# Antibody variants against a BrnT family toxin

The target was a bacterial BrnT family toxin: MNIEFDPKKAAGNLKKHGVPFDEAASCLLDPLALARDDPDAGGEVRLVLLGMSHAGRLLTVCYTLRDAETVRLISARKATKKEESYYAQGI

The starting antibody Fv, numbered sequentially along each chain, was: VH: QVQLVQSGAEVKKPGASVKVSCKASGYTSTDFIIHWVRQAPGQGLEWMGRIDFDDGETKYAPRLQDRVTMTRDTSTSTVYMELSSLRSEDTAVYYCARFESSLLKDYWGQGTTVTVSS VL: DVVMTQSPLSLPVTLGQPASISCKSSQSLMITMVINDLHWFQQRPGQSPRRLIYKASNRDSGVPDRFSGSGSGTDFTLKISRVEAEDVGVYYCMQYLNGLMTFGQGTRLEIK

Predicted starting complex, target first:
């Protein structure tokens, strides 16, 4: 699995949300992760994943599947209290 | 123990509405999503929509969005599904369900039979 | 909508023999390279449905290990290694990736 991202967006995300993109990438390996299409995506199919990171934090990660091997990260933040409930419920 | 208990069977005429209830009990948390799934006689499962019990937010299947309304009553831990402008093809068993990936389990109500006949 | 197509729709099986059910989706269900939003449900005669498999290959709590799921992208398979009498019922695949849940048509498993 190849991870790509805009370095300026990664730096901005770390400053704004305190989430490094390498930690966000680890959420993609959580077998209990929930995902949905991002309804605000224009012509690009974007996904929003709710998953546990390797650092033990529940994160919301926005990304695209560029091809069969490549994921492009867009943003990541800590899950909200409501999202923690969704993760526990399996939605 | 978690349970979803639904209201009893209904017989309706075309053009009427039906409101089915689903009471949740045995929960340790009030944060849950309830889905509604129906099954016409001899047919497969059809998702109707879902409601977030905490804030009342809904999402409906596009085929039904003009006729379905889901609501909840926080004081009784009950959700409701109302289907209007009933047709004979709405004859089905209606299920409420909750899915929990982190607990590796799902919970379904017992089903409510709605019969639409002239 | 994401269309889920199952085959076969009717599956007579001899007790103790394996069974295999195919599910194909009209679009990729990949969440990641290893995680797919594909789930399998069982409905025994006269009962509410029950989830068996989540995320293509993971068994739900209390599901016997004779049930297994596999596949990725658009093609998925549910297998029962040795069919038992209590396995009679209808099996559905389901996806929820776009927030709009859709089910396959169902595969009726019967003992012949």
């Amino acid at each position: 699995m190849n991870i790509e991202f805009d370095p300026k967006k990664a730096a901005g995300n770390l400053k704004k949300h305190g989430v490094p993109f390498d930690e966000a990438a680890s959420c993609l390996l959580d077998p209990l992760a929930l995902a949905r299409d991002d309804p605000d995506a224009g012509g690009e199919v974007r996904l929003v994943l709710l998953g546990m990171s390797h650092a033990g934090r529940l994160l919301t990660v926005c990304y695209t599947l560029r091809d069969a091997e490549t994921v492009r990260l867009i943003s990541a933040r800590k899950a909200t209290k409501k999202e923690e409930s969704y993760y526990a419920q399996g939605i | 123990q978690v349970q979803l208990v639904q209201s009893g069977a209904e017989v309706k005429k075309p053009g009427a509405s039906v409101k089915v209830s689903c009471k949740a009990s045995g929960y340790t948390s009030t944060d849950f999503i309830i889905h509604w799934v129906r099954q016409a006689p001899g047919q497969g499962l059809e998702w109707m929509g879902r409601i977030d019990f905490d804030d009342g937010e809904t999402k409906y299947a596009p085929r039904l969005q003009d006729r379905v309304t889901m609501t909840r009553d926080t004081s009784t831990s009950t959700v409701y599904m109302e289907l209007s402008s009933l047709r004979s093809e709405d004859t089905a068993v209606y299920y409420c369900a909750r899915f929990e990936s982190s607990l590796l389990k799902d919970y379904w109500g017992q089903g409510t039979t709605v019969t639409v006949s002239s | 909508d994401v269309v889920m197509t199952q085959s076969p729709l009717s599956l007579p099986v001899t007790l103790g023999q394996p069974a295999s059910i195919s599910c194909k989706s009209s679009q990729s269900l990949m969440i990641t390279m290893v995680i797919n939003d594909l789930h399998w449900f069982q409905q025994r005669p006269g009962q509410s449905p029950r989830r068996l498999i989540y995320k293509a290959s993971n068994r739900d709590s209390g599901v016997p290990d004779r049930f297994s799921g596999s596949g990725s992208g658009t093609d998925f398979t549910l297998k029962i290694s040795r069919v038992e009498a209590e396995d009679v019922g209808v099996y559905y695949c389901m996806q929820y990736l776009n927030g709009l849940m859709t089910f396959g048509q169902g595969t009726r498993l019967e003992i012949k």

All structures were predicted, and the effect of each swap was inferred from the modelled interface, not measured.

## CDR-H3 and the target's C-terminal end

The first variant put glutamine in place of heavy-chain Arg98, which only grazed target Gln89. The predicted verdict was reduced binding, and the starting design remained the running best. The variant could not be placed reliably on the target, so its contacts offered no explanation.

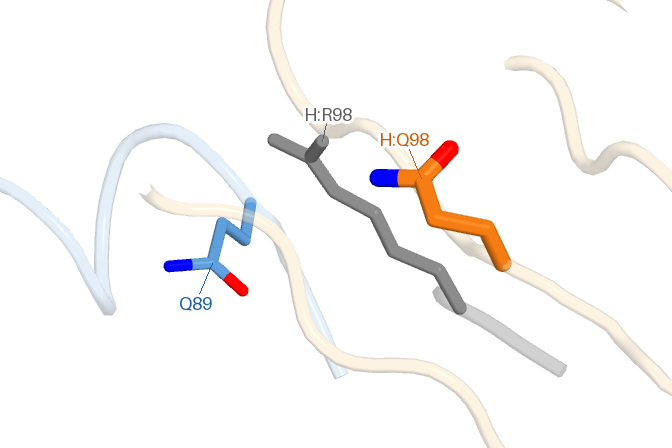
Glutamine (orange) in place of heavy-chain Arg98 (gray), with target Gln89 (blue). Here and below, any dashes link polar atoms that lie close in one sampled model; the text follows the consensus of the predictions, so the two can differ.

Next came glutamate in place of heavy-chain Ser102, which lightly brushed target Ala88. Relative to the running best, the modelled interaction was neither stronger nor weaker, and serine stayed. Glutamate found no lasting partner, perhaps because alanine's methyl group offers nothing to a charge.

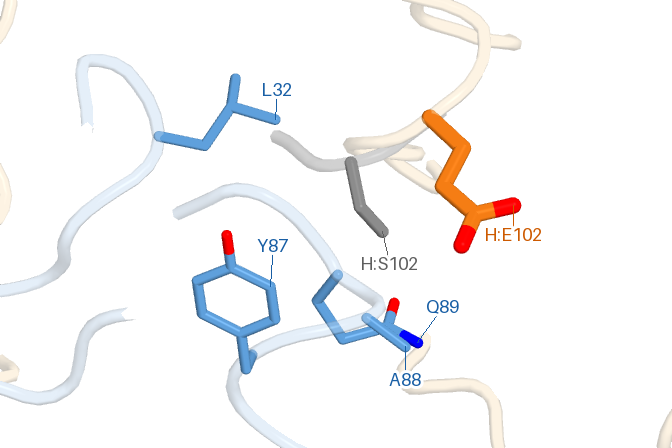
Glutamate in place of heavy-chain Ser102, with target Leu32, Tyr87, Ala88 and Gln89.

## The light chain along the target's backbone

In CDR-L2, tryptophan was tried in place of light-chain Lys55, which hydrogen-bonded to the backbone of target Ala33. The consequence was far worse predicted binding, and the swap was dropped. No dependable arrangement of the complex emerged. A rigid indole probably could not fit where the slender lysine reached the backbone.

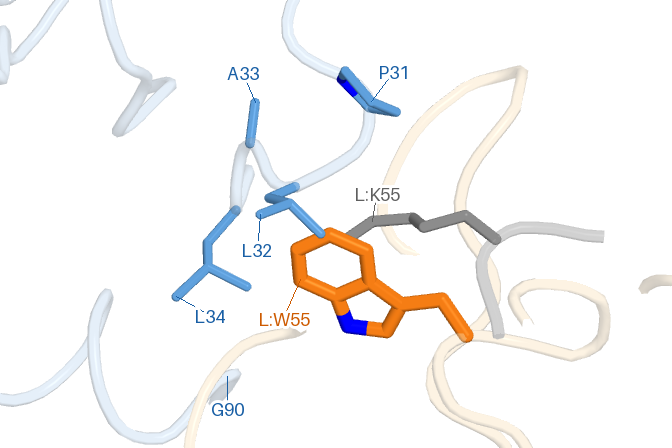
Tryptophan in place of light-chain Lys55, with target Pro31, Leu32, Ala33, Leu34 and Gly90.

In CDR-L1, glutamine went in place of light-chain Ile35, which skimmed target residues Leu28 through Pro31. The antibody ended up binding better in the prediction, and this variant became the running best. Glutamine hydrogen-bonded to the backbone of target Leu28 and Asp30, suggesting that a longer, more flexible side chain reached this stretch more easily. Other contacts shifted too: heavy-chain His35 gained a hydrogen bond to the backbone of target Ile91, while light-chain Tyr54 left target Leu32.

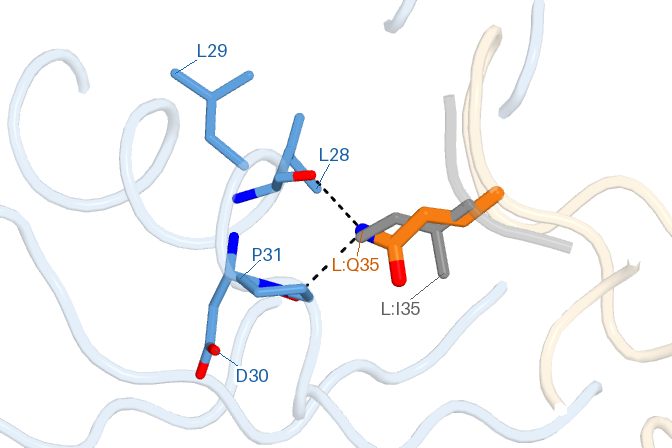
Glutamine in place of light-chain Ile35, with target Leu28, Leu29, Asp30 and Pro31.

On this new background, tryptophan was again put in place of light-chain Lys55, which now hydrogen-bonded to the backbone of both target Pro31 and Ala33. With this swap, the modelled complex seemed far more loosely bound, and lysine was retained. Once more the antibody's placement was uncertain. Lost hydrogen bonds, added bulk or both could have been responsible.

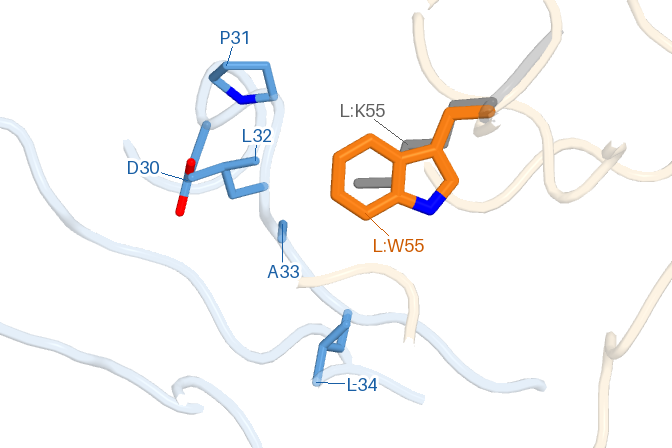
Tryptophan in place of light-chain Lys55, laid onto the earlier design's pose, with target Asp30 through Leu34.

## Side chains facing target Ile91, Arg36 and Ala35

Valine was put in place of heavy-chain Phe99, which rested against target Ile91. Built into the running best, the swap loosened predicted binding and was not kept. Valine made no persistent contact, and the hydrogen bond from heavy-chain His35 to target Ile91 disappeared. Although hydrophobic, valine was probably too short to hold the target's last residue in position.

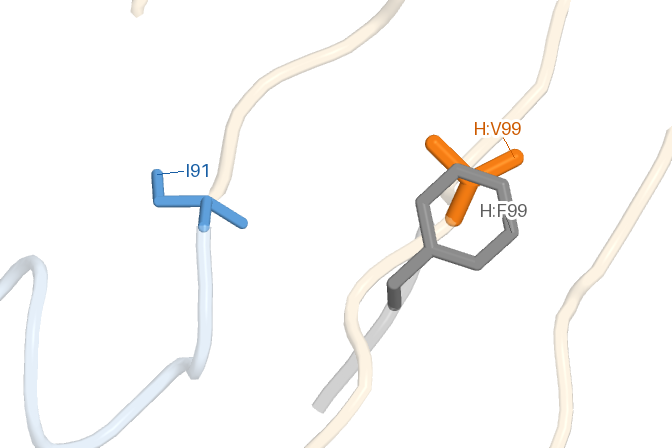
Valine in place of heavy-chain Phe99, with target Ile91.

In CDR-L3, phenylalanine went in place of light-chain Gly99, which had only marginal contact with target Arg36. The computed verdict was reduced binding, so glycine stayed. The ring did lie against that arginine, but heavy-chain Asp54 lost its salt bridge to target Lys82, and heavy-chain hydrogen bonds to target Gln89 and Ile91 also went. The added bulk may have shifted the antibody, buying local contact at a cost elsewhere.

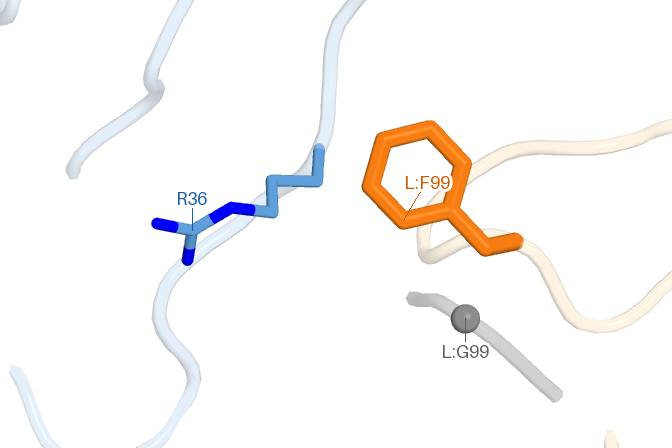
Phenylalanine in place of light-chain Gly99, with target Arg36.

Another variant had phenylalanine in place of light-chain Ile31, which sat against target Ala35 and hydrogen-bonded through its own backbone to target Tyr63. Relative to the running best, the predicted interaction was far weaker, and the swap was discarded. Phenylalanine kept both contacts and added target Ala33 and Leu34, yet heavy-chain His35 and Phe99 lost their hold on target Ile91. The ring was plausibly too large for the site, so that touching more residues went with a poorer overall fit.

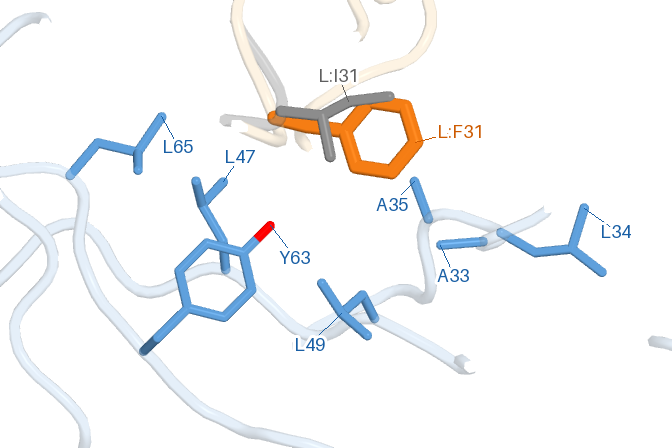
Phenylalanine in place of light-chain Ile31, with target Ala33, Leu34, Ala35, Leu47, Leu49, Tyr63 and Leu65.

## CDR-H3 beside target Ala88

Leucine was then tried in place of heavy-chain Ser102, which had no consistent target contact in the running best. The consequence was improved predicted binding, and the swap was carried forward. Leucine settled against target Ala88 with no other contacts changing. Since glutamate had made no appreciable difference here, the gain likely came from nonpolar surface and not from length alone.

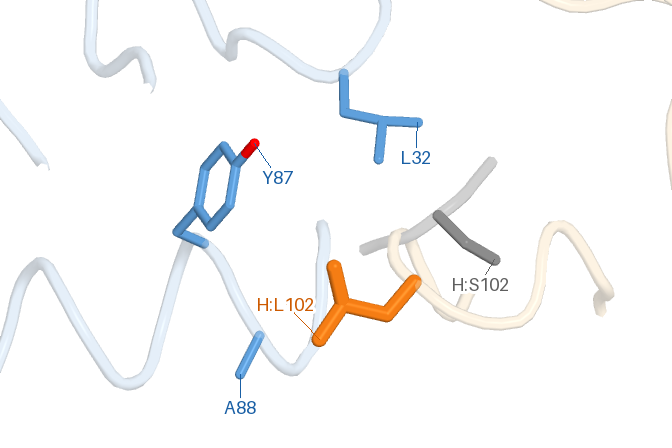
Leucine in place of heavy-chain Ser102, with target Leu32, Tyr87 and Ala88.

## CDR-L1 and the loop around target Ala68

Arginine went in place of light-chain Met30, which made glancing contact with target Leu47 and Leu65. The antibody was predicted to bind about as well as before, and methionine stayed. Arginine leaned on target Leu65 and hydrogen-bonded to the backbone of target Ala68, while heavy-chain His35 stopped packing against target Ile91. The gains and the loss may have cancelled.

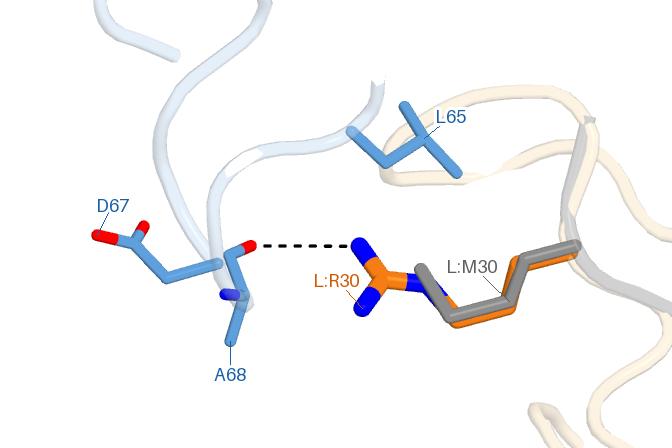
Arginine in place of light-chain Met30, with target Leu65, Asp67 and Ala68.

Proline was put in place of light-chain Met33, which lay against target Met1 and Glu69. With proline, the modelled complex seemed more tightly bound, and this variant became the running best. The ring kept both partners and added target Ala68 and Val71, while light-chain Met30 also reached target Ala68. Proline restricts the backbone, so it may have held the loop in a shape that matched this surface.

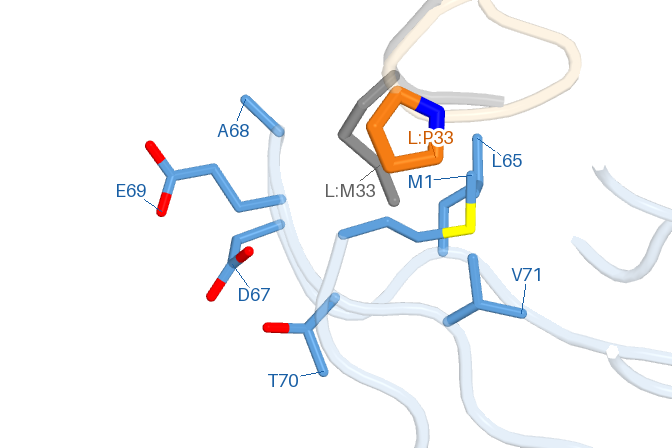
Proline in place of light-chain Met33, with target Met1, Leu65 and Asp67 through Val71.

The following variant had alanine in place of light-chain Pro33, which nestled among target Met1, Ala68, Glu69 and Val71. Introduced into the running best, alanine loosened predicted binding, so proline was kept. Like methionine, alanine contacted only target Met1 and Glu69. This suggested that the ring's shape or stiffness mattered, and that simply being smaller than methionine was not enough.

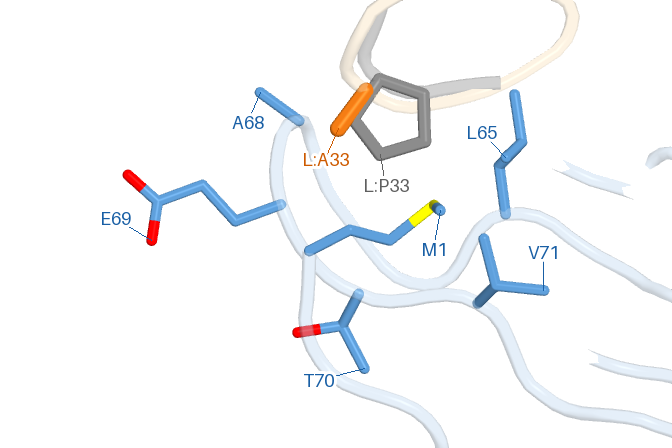
Alanine in place of light-chain Pro33, with target Met1, Leu65 and Ala68 through Val71.

## Around target Gly90 and Leu28

Threonine was tried in place of heavy-chain Ser101, which lay at the fringe of target Leu32, Leu34, Tyr87, Gly90 and Ile91. The predicted verdict was essentially unchanged binding, and serine remained. Threonine, larger by a methyl group, met target Leu32, while light-chain Leu97 lost contact with target Leu47. It looked like an even exchange of nonpolar contacts.

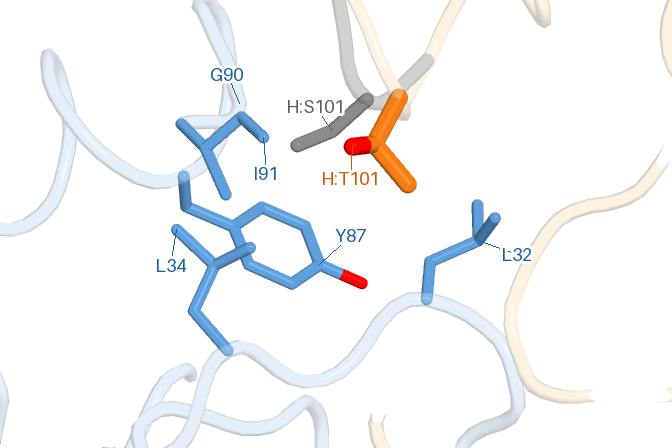
Threonine in place of heavy-chain Ser101, with target Leu32, Leu34, Tyr87, Gly90 and Ile91.

Aspartate went in place of heavy-chain Glu100, which only brushed target Gln89 and Gly90. Relative to the running best, the computed interaction was about as strong, and the swap was not adopted. Aspartate made similarly faint contact with target Ala88 and Gln89, although some heavy-chain contacts with target Ile91 were lost. The acid's length apparently mattered little at so lightly engaged a position.

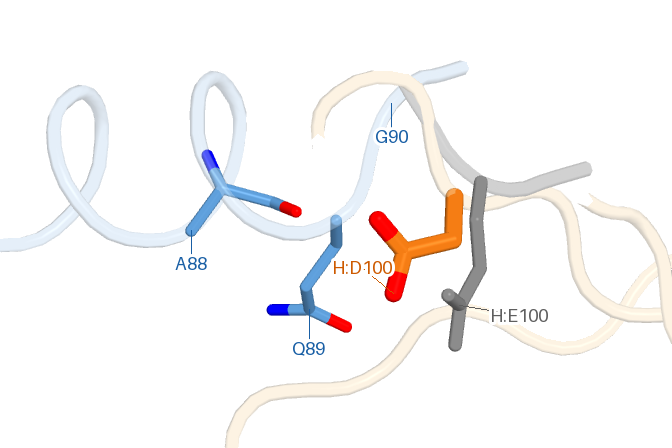
Aspartate in place of heavy-chain Glu100, with target Ala88, Gln89 and Gly90.

Methionine was put in place of light-chain Gln35, which hydrogen-bonded to the backbone of target Leu28 and Asp30. The antibody ended up with about the same predicted binding, and glutamine stayed. Methionine traded those bonds for packing against target Leu28, and several heavy-chain contacts rearranged. The hydrogen bonds thus seemed replaceable: glutamine's advantage over isoleucine may have lain in the reach and flexibility it shares with methionine.

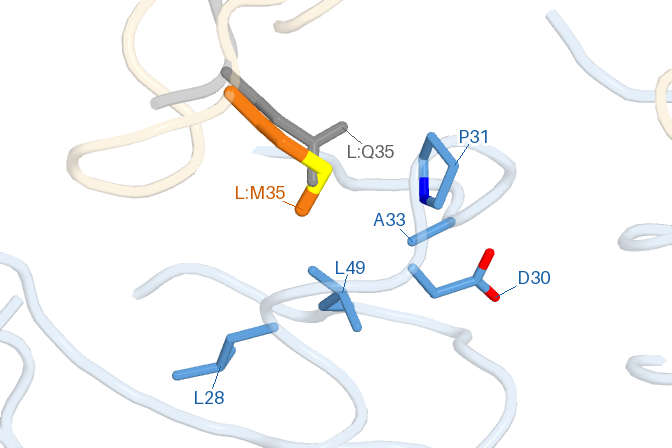
Methionine in place of light-chain Gln35, with target Leu28, Asp30, Pro31, Ala33 and Leu49.

## The interface as a whole

The best design overall carried glutamine in place of light-chain Ile35, leucine in place of heavy-chain Ser102 and proline in place of light-chain Met33. It was predicted to bind far better than the start, and its interface was modelled with confidence.

Its sequence was: VH: QVQLVQSGAEVKKPGASVKVSCKASGYTSTDFIIHWVRQAPGQGLEWMGRIDFDDGETKYAPRLQDRVTMTRDTSTSTVYMELSSLRSEDTAVYYCARFESLLLKDYWGQGTTVTVSS VL: DVVMTQSPLSLPVTLGQPASISCKSSQSLMITPVQNDLHWFQQRPGQSPRRLIYKASNRDSGVPDRFSGSGSGTDFTLKISRVEAEDVGVYYCMQYLNGLMTFGQGTRLEIK

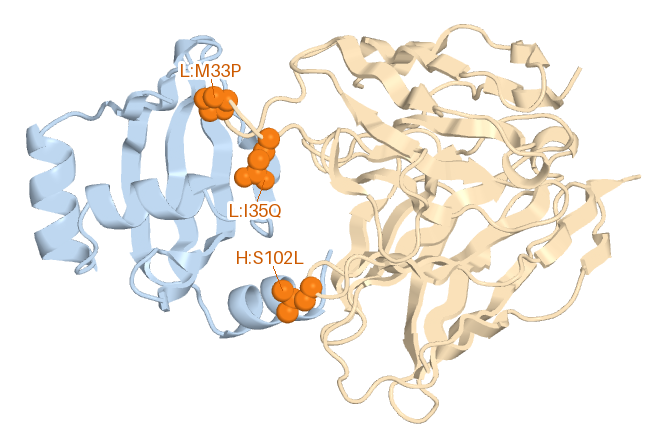
The final complex, with the target pale blue, the antibody pale orange and the side chains that differ from the start as orange spheres.

On the light chain, the predictions favored proline at position 33 against the loop around target Ala68, and glutamine or methionine at 35 beside target Leu28. They also favored keeping the compact, nonpolar light-chain Ile31 on target Ala35, and light-chain Lys55 as a hydrogen-bond donor to the target's backbone.

On the heavy chain, they favored a large hydrophobic residue at 99 for target Ile91, leucine at 102 for target Ala88, and arginine at 98, which hydrogen-bonded to target Gln89 in the final model. Heavy-chain Asp52, Asp54 and Asp55 formed salt bridges with target Lys82, although no variant tested them.

The predictions argued against shortening heavy-chain Arg98 or Phe99, giving up the ring of light-chain Pro33, or placing bulky aromatics at light-chain positions 31, 55 and 99. They favored added packing where it left the rest of the interface intact.